# Nanobody edits at the surface of a DUF167 protein

The target is a DUF167 domain-containing protein from *Anaerolinea thermolimosa*, possibly represented here by a single domain. Its binding site spans several strands and the adjoining loops and helices.

Target sequence: MKMRKNKASRFHDGQAGAAITVSVTQNASRNEIHAVQENGLIEVRLTEKNPGRVNEALLAFLGGILGGAAHPLEIVAGIQSSEKLVTILGLSAEQVQEKILAQIPHQ

Starting nanobody (VHH): QVQLQESGGGLVQAGGSLRLSCAASGSISSDNIMTWYRQAPGKQREWVATMFSSGRKSYASSVEGRFTLSRDNAKNTVYLQMNSLKPEDTAVYYCNLQQGFRHYWGQGTQVTVSS

In silico complex, binder last:
């Protein structure tokens, strides 16, 4: 019997998920997706004021948008920077785009 | 469309060096993001290093001080200079380019470090 599990959990095998880049502004009036730039950079605003807690706040906020515990998130680059790379398991880039863009108010 | 080609892998003794290249072709935006990942047999894929569109670089702690990113914009190529290589650096190395919400992957290049 062949084990499929390893292929399904990897970024390269088409089931790994997606990655997004975010730029975080803390100490904002509310948690929100403010905009998505043409290059795909997602402007996130968080109410969190403590720089030491901003990554946890970011993951909680994005987790609520992207499906909670079913789709684990990880900050894999930019831990100490406002500009961060976040990976999401179990969703395609298209699915992530749809969920993120749904958060931006219609004008 | 974007296509990526990794190169520069090979067999090297511990303490040696290799330079990996990730050449991008097609419709390349100047504000793309390039990331190196690696995967050893039987292990999960791990993040290695990222070149952000601003030019800022970030490295995994396991490679910081030994690996250096650079970019040649004229060739649309990102390099990973790997120095002081260790057997635990043995893996297939993959590059990823993000442009908008689109991600492009290369097929990978094998790096093998012998003790």
């Amino acid at each position: 019997m062949k084990m499929r599990k390893n292929k399904a959990s990897r970024f390269h095998d088409g089931q790994a998920g997606a990655a997004i880049t975010v730029s975080v502004t803390q100490n904002a009036s509310r948690n929100e997706i403010h905009a998505v730039q043409e290059n795909g950079l997602i402007e996130v605003r968080l109410t969190e004021k403590n720089p030491g807690r901003v990554n946890e706040a970011l993951l909680a906020f994005l987790g609520g948008i992207l499906g909670g515990a079913a789709h684990p998130l990880e900050i894999v680059a930019g831990i100490q920077s406002s500009e961060k790379l976040v990976t999401i398991l179990g969703l395609s880039a298209e699915q992530v785009q749809e969920k993120i863009l749904a958060q931006i108010p219609h004008q | 469309q974007v296509q990526l080609q990794e190169s520069g892998g090979g067999l090297v003794q511990a303490g040696g060096s290799l330079r990996l290249s990730c050449a991008a072709s097609g419709s390349i935006s100047s504000d793309n993001i390039m990331t190196w990942y690696r995967q050893a047999p039987g292990k999960q894929r791990e993040w290695v290093a990222t070149m952000f569109s601003s030019g800022r670089k970030s490295y995994a702690s396991s490679v910081e001080g030994r690996f250096t990113l650079s970019r040649d914009n004229a060739k649309n190529t990102v390099y990973l200079q790997m120095n002081s290589l260790k057997p635990e650096d043995t893996a297939v190395y993959y590059c990823n380019l993000q442009q908008g919400f689109r991600h492009y992957w290369g097929q990978g290049t094998q790096v093998t470090v012998s003790s």

Residues are numbered sequentially along each chain, without an antibody scheme, and every edit is to the binder. All structures and effects on binding are computed predictions, with none measured. Each design is made from, and compared with, the running best, initially the starting nanobody.

## CDR3 and CDR2 over the strands

The first design combines Gln98Phe and Gly100Leu in CDR3. Gln98 grazes the target's Ala19, Ile20, Thr21 and Leu85, while Gly100 forms a backbone-to-backbone hydrogen bond with target Asn39. Predicted binding is reduced. The complex has no reliable pose, so neither edit can be singled out.

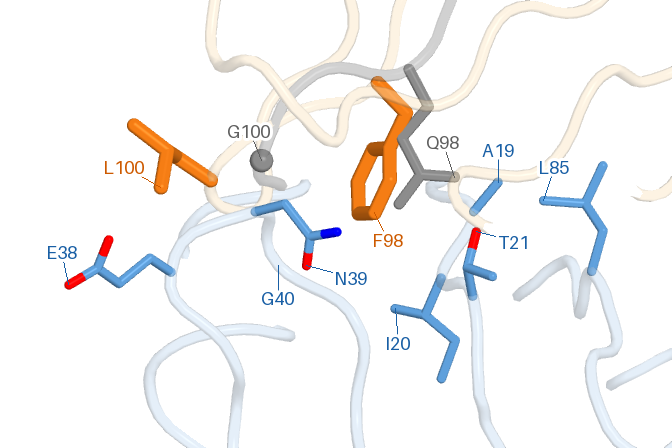
Gln98Phe and Gly100Leu near target Thr21 and Asn39, with old side chains in gray, new ones in orange and target residues in blue. Only one of the repeated predictions is pictured each time, with dashes for its possible hydrogen bonds; the discussion ignores those that don't recur across predictions.

Thr50Arg alters a CDR2 residue lightly touching target Ala77 and Leu85, and Gly100Ile replaces the glycine bonded to target Asn39. The pair is predicted to weaken binding. The placement is uncertain, though a charged arginine may suit those nonpolar neighbours poorly.

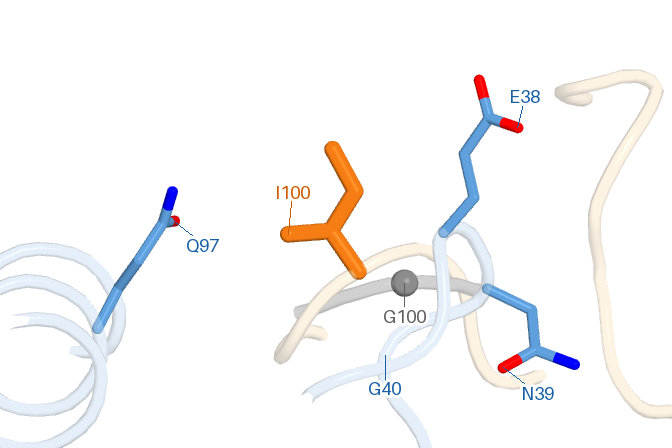
Gly100Ile beside target Glu38, Asn39, Gly40 and Gln97.

Gln98Met is next paired with His103Ser. Gln98 skims the strands, while His103 rests on target Ala19 and hydrogen-bonds to its backbone. The predicted effect is negative, and no dependable geometry emerges to explain it.

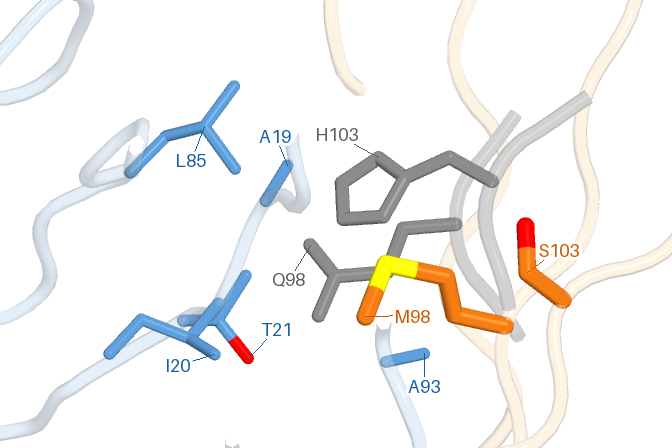
Gln98Met and His103Ser near target Ala19, Ile20 and Thr21.

Phe52Leu and Phe101Asn replace two aromatic rings. Phe52 lies against the target's Ala77, Glu83, Lys84 and Leu85; Phe101 sits among its Ile20, Val36, Ile42, Gln97 and Ile100. Predicted binding is reduced, with no settled pose. A small, polar asparagine plausibly fills the largely hydrophobic pocket poorly, although the leucine may also contribute.

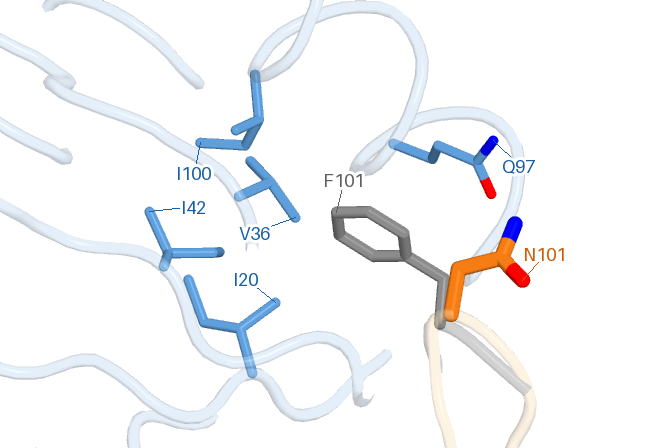
Phe101Asn, overlaid on the earlier design's pose, among target Ile20, Val36, Ile42 and Ile100.

Gln98Arg and Gly100Tyr enlarge the residues that brush target Thr21 and bond to target Asn39, respectively. Together they are predicted to weaken binding. The model cannot place this binder with confidence, leaving each edit's role open.

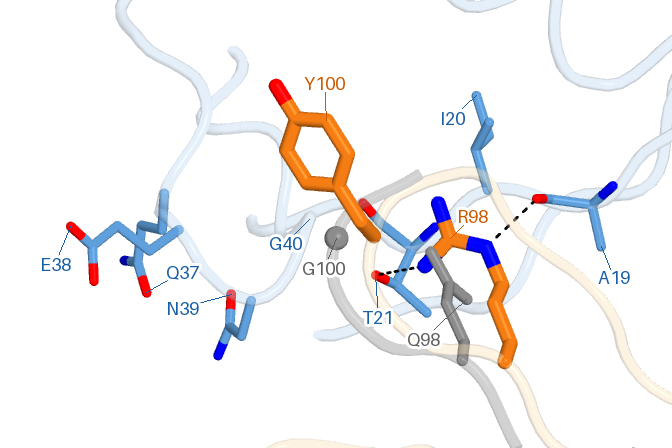
Gln98Arg and Gly100Tyr near target Thr21, Glu38 and Asn39.

In CDR2, Lys57Leu changes a residue with no lasting target contact, and Ser58Ala removes a hydroxyl at the fringe of target Ala77 and Gly78. The predicted effect is negative. The pose is unresolved, and such faint original contacts do not explain the loss.

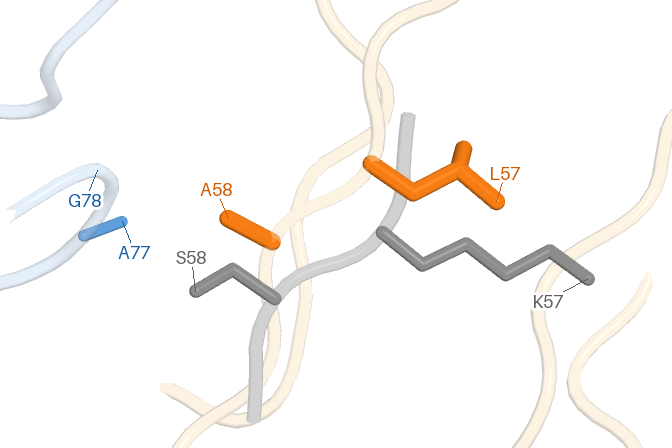
Ser58Ala and Lys57Leu, shown with target Ala77 and Gly78.

Ser53Gln lengthens a residue grazing target Asn39 and Glu83, while Phe101Gln replaces the ring in the hydrophobic pocket. Predicted binding is reduced, again without a trustworthy pose. As with asparagine, the cost of burying an amide is a possible cause.

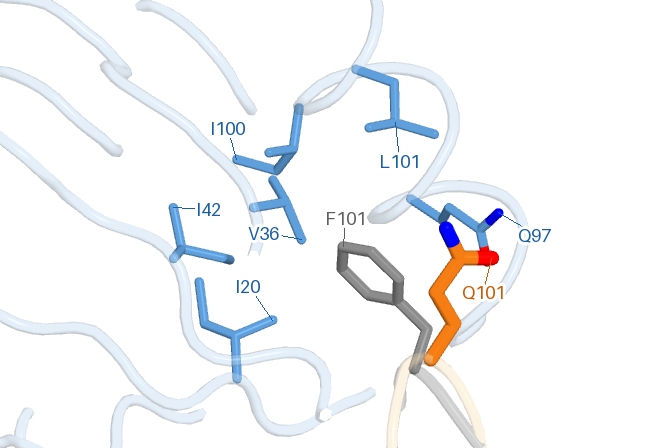
Phe101Gln, overlaid on the earlier design's pose, among target Ile20, Val36, Ile42 and Ile100.

## The CDR3 loop and its surroundings

Asn32Asp changes a CDR1 residue with no persistent contact, and His103Asp replaces the histidine bonded to target Ala19. Predicted binding is essentially unchanged, and the running best stands. Neither aspartate holds a steady contact, which suggests that the Ala19 interaction is dispensable.

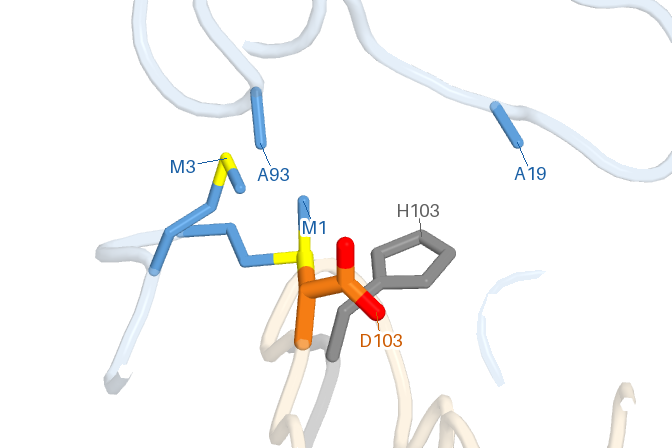
His103Asp with target Met1, Met3, Ala19 and Ala93.

Ser53Leu and Gln98Trp add bulk where serine skims target Asn39 and Glu83 and glutamine skims the strand bearing target Thr21. They are predicted to weaken binding. Crowding is conceivable, but there is no credible pose in which to check it.

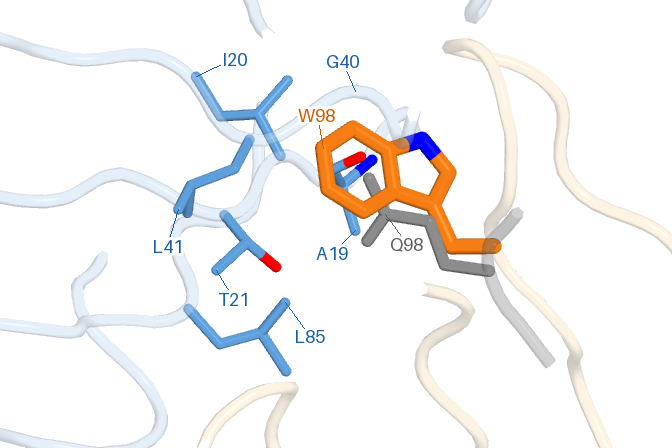
Gln98Trp near target Ala19, Ile20, Thr21 and Leu85.

Gln98Ser shortens that same glutamine, while Phe101Tyr adds a hydroxyl to the ring beside target Ile20 and Ile42. The predicted effect is negative, and the arrangement is uncertain. The pocket may disfavor the hydroxyl, or the glutamine may matter more than its light contacts imply.

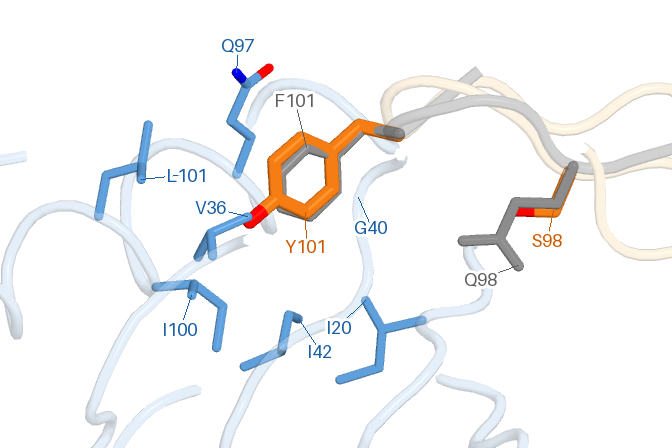
Phe101Tyr and Gln98Ser with target Ile20, Val36, Ile42 and Ile100.

Gly55Arg, at a CDR2 position with no stable contact, accompanies Gly100Tyr at the backbone link to target Asn39. Predicted binding is greatly improved, and this design becomes the running best. Tyr100 keeps the hydrogen bond and lies against the target's Val36, Gly40 and Gln97, while Arg55 makes no steady contact. The ring's added surface is a plausible reason, but neither edit is isolated. The earlier loss with Tyr100 may reflect the presence of Arg98 or the absence of Arg55.

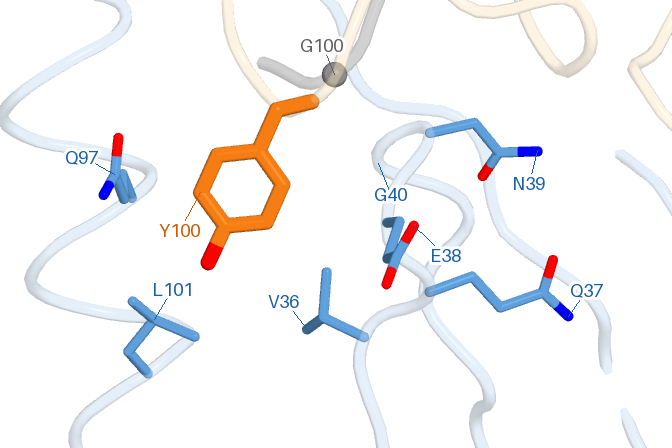
Gly100Tyr beside target Val36, Asn39, Gly40 and Gln97.

## CDR2 at Gly78 and Glu83

Ile33Ser trims a CDR1 side chain resting on target Thr21, and Ser58Asp puts a carboxylate where serine grazes target Ala77 and Gly78. The pair is predicted to strengthen binding greatly, and both edits are carried forward. Ser33 only brushes Thr21, whereas Asp58 meets Ala77 and hydrogen-bonds to the Gly78 backbone. The binder's Phe52 also gains contact with target Ala77 and Leu85, so the two edits may together let CDR2 seat more closely.

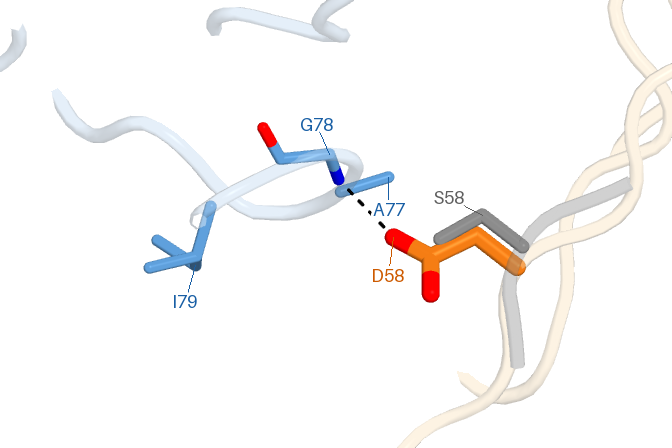
Ser58Asp beside target Ala77, Gly78 and Ile79.

Arg56Ser removes an arginine that hydrogen-bonds to target Ser81 and the Glu83 backbone and forms a salt bridge with Glu83. Its partner, Gln99Val, alters a residue just reaching target Asn39. Predicted binding is improved, giving a new running best. Ser56 only skims Glu83, and Val99 remains marginal. Elsewhere, the binder's Ser53 trades its hydrogen bond with target Asn39 for one with Glu83, Phe52 reaches target Gly78, and Asp31 exchanges its earlier Asn39 contacts for a backbone hydrogen bond. This rearrangement may outweigh the salt bridge, since exposed ion pairs often contribute little.

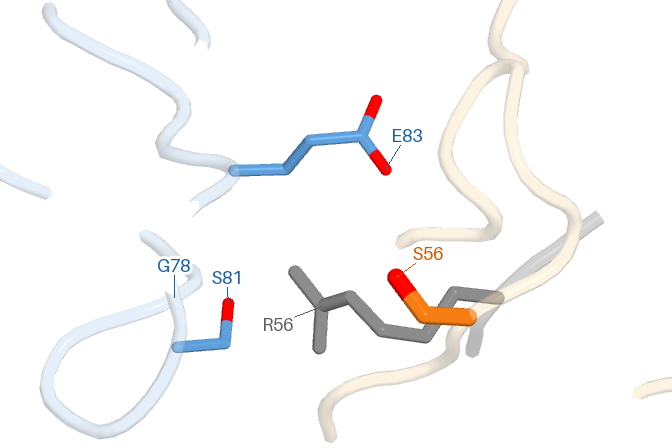
Arg56Ser near target Gly78, Ser81 and Glu83.

## The aromatic contacts

Phe52His and Phe101Leu alter the ring spanning target Thr21, Ala77, Gly78 and Glu83 to Leu85, and the ring in the hydrophobic pocket. The predicted effect is strongly negative. His52 has no steady contact; Leu101 retains target Val36, Ile42 and Gln97 and gains Gly40 and Leu101, but loses Ile20, Val96 and Ile100. The binder shifts, taking its framework Trp47 off target Val76 and Ala77. Both replacements probably fill their sites less well.

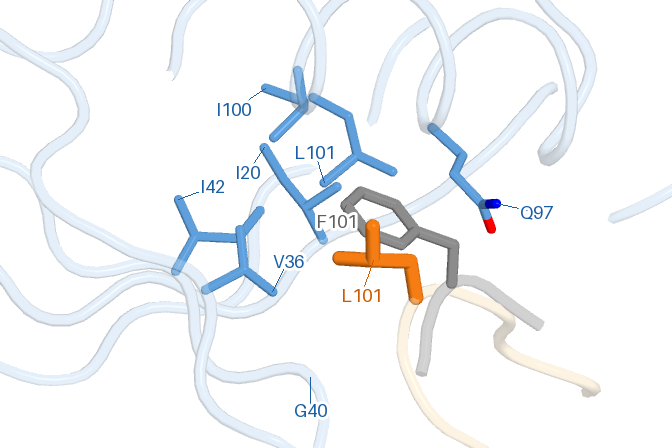
Phe101Leu among target Ile20, Val36, Ile42, Gln97 and Ile100.

Phe52His, at the same broad patch, is then paired with Tyr100Phe, which removes the hydroxyl from the ring against target Val36, Glu38 and Gln97. Predicted binding is sharply reduced. Phe100 keeps its Asn39 bond and its contacts with Val36 and Gln97, but His52 only grazes target Asn39, Leu41 and Glu83. The pose shifts, Trp47 again loses its contacts, and the binder's Asp31 approaches the like-charged target Glu38. The smaller, more polar histidine, shared by both designs, is the likelier cause, though it is never tested alone.

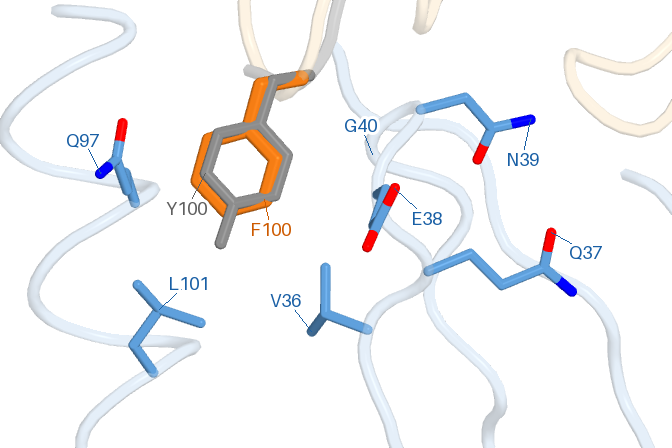
Tyr100Phe beside target Val36, Glu38, Asn39 and Gln97.

## Contacts at Thr21 and Glu94

Thr35Phe enlarges a CDR1 residue skimming target Leu85, while Arg102Leu removes a CDR3 salt bridge with target Glu94. Predicted binding is about the same, and neither edit is kept. In a shifted pose, Phe35 lies against target Thr21 and Leu85, and Leu102 just reaches target Ala93. The new packing may offset the lost ion pair, or both may matter little.

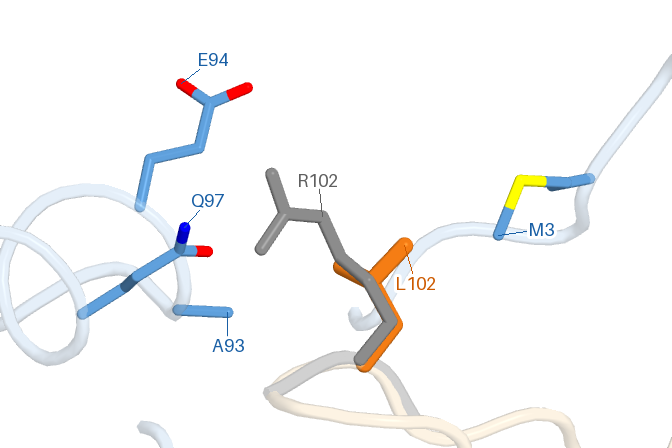
Arg102Leu near target Ala93, Glu94 and Gln97.

Asp58Ser restores serine at the hydrogen bond to target Gly78, and Gln98Met replaces a glutamine that now touches and hydrogen-bonds to target Thr21. The combination is predicted to weaken binding. Ser58 preserves the Gly78 bond, whereas Met98 contacts target Ile20 and Thr21 without one of its own. The pose moves, and Phe52 leaves Gly78. Losing the glutamine's amide is a reasonable explanation, although the serine may share responsibility.

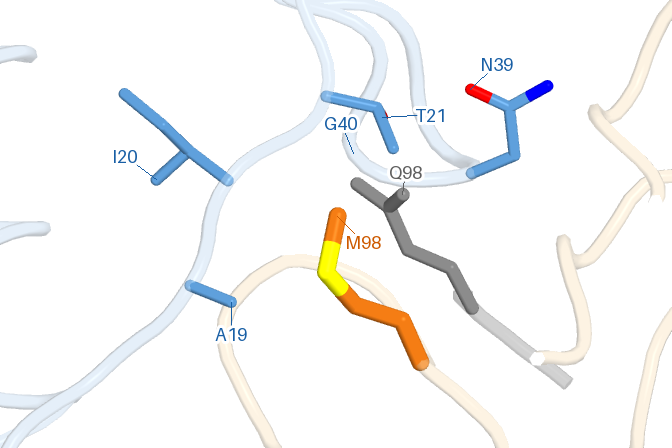
Gln98Met near target Ala19, Ile20 and Thr21.

## What the target wants from a binder

The best design overall carries Ile33Ser, Gly55Arg, Arg56Ser, Ser58Asp, Gln99Val and Gly100Tyr. Its modelled interface is confident, and its predicted binding is greatly improved over the start.

Best design: QVQLQESGGGLVQAGGSLRLSCAASGSISSDNSMTWYRQAPGKQREWVATMFSSRSKDYASSVEGRFTLSRDNAKNTVYLQMNSLKPEDTAVYYCNLQVYFRHYWGQGTQVTVSS

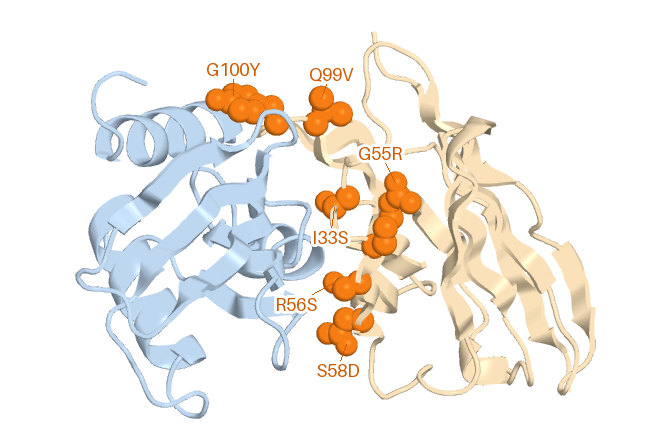
The final complex, with the target pale blue, the binder pale orange and side chains that differ from the start as orange spheres.

The predictions favor an interface carried by aromatic rings: Phe52 across the target's Ala77 to Leu85 patch, Phe101 in the pocket lined by target Ile20, Val36, Ile42 and Ile100, and Tyr100 against target Val36 and Gln97, with its backbone bonded to Asn39. Framework Trp47 covers target Val76 and Ala77.

Around these, the predictions favor compact polar groups: Gln98 bonded to target Thr21, Asp58 to the Gly78 backbone, and Ser53 and Ser54 to Glu83. The salt bridges from binder positions 56 and 102, and the His103 contact, appear replaceable.

The edits to avoid are smaller or more polar residues at binder positions 52 and 101, and replacements for Gln98. Every design containing one has reduced predicted binding, although each also carries a second edit, so these preferences remain inferences.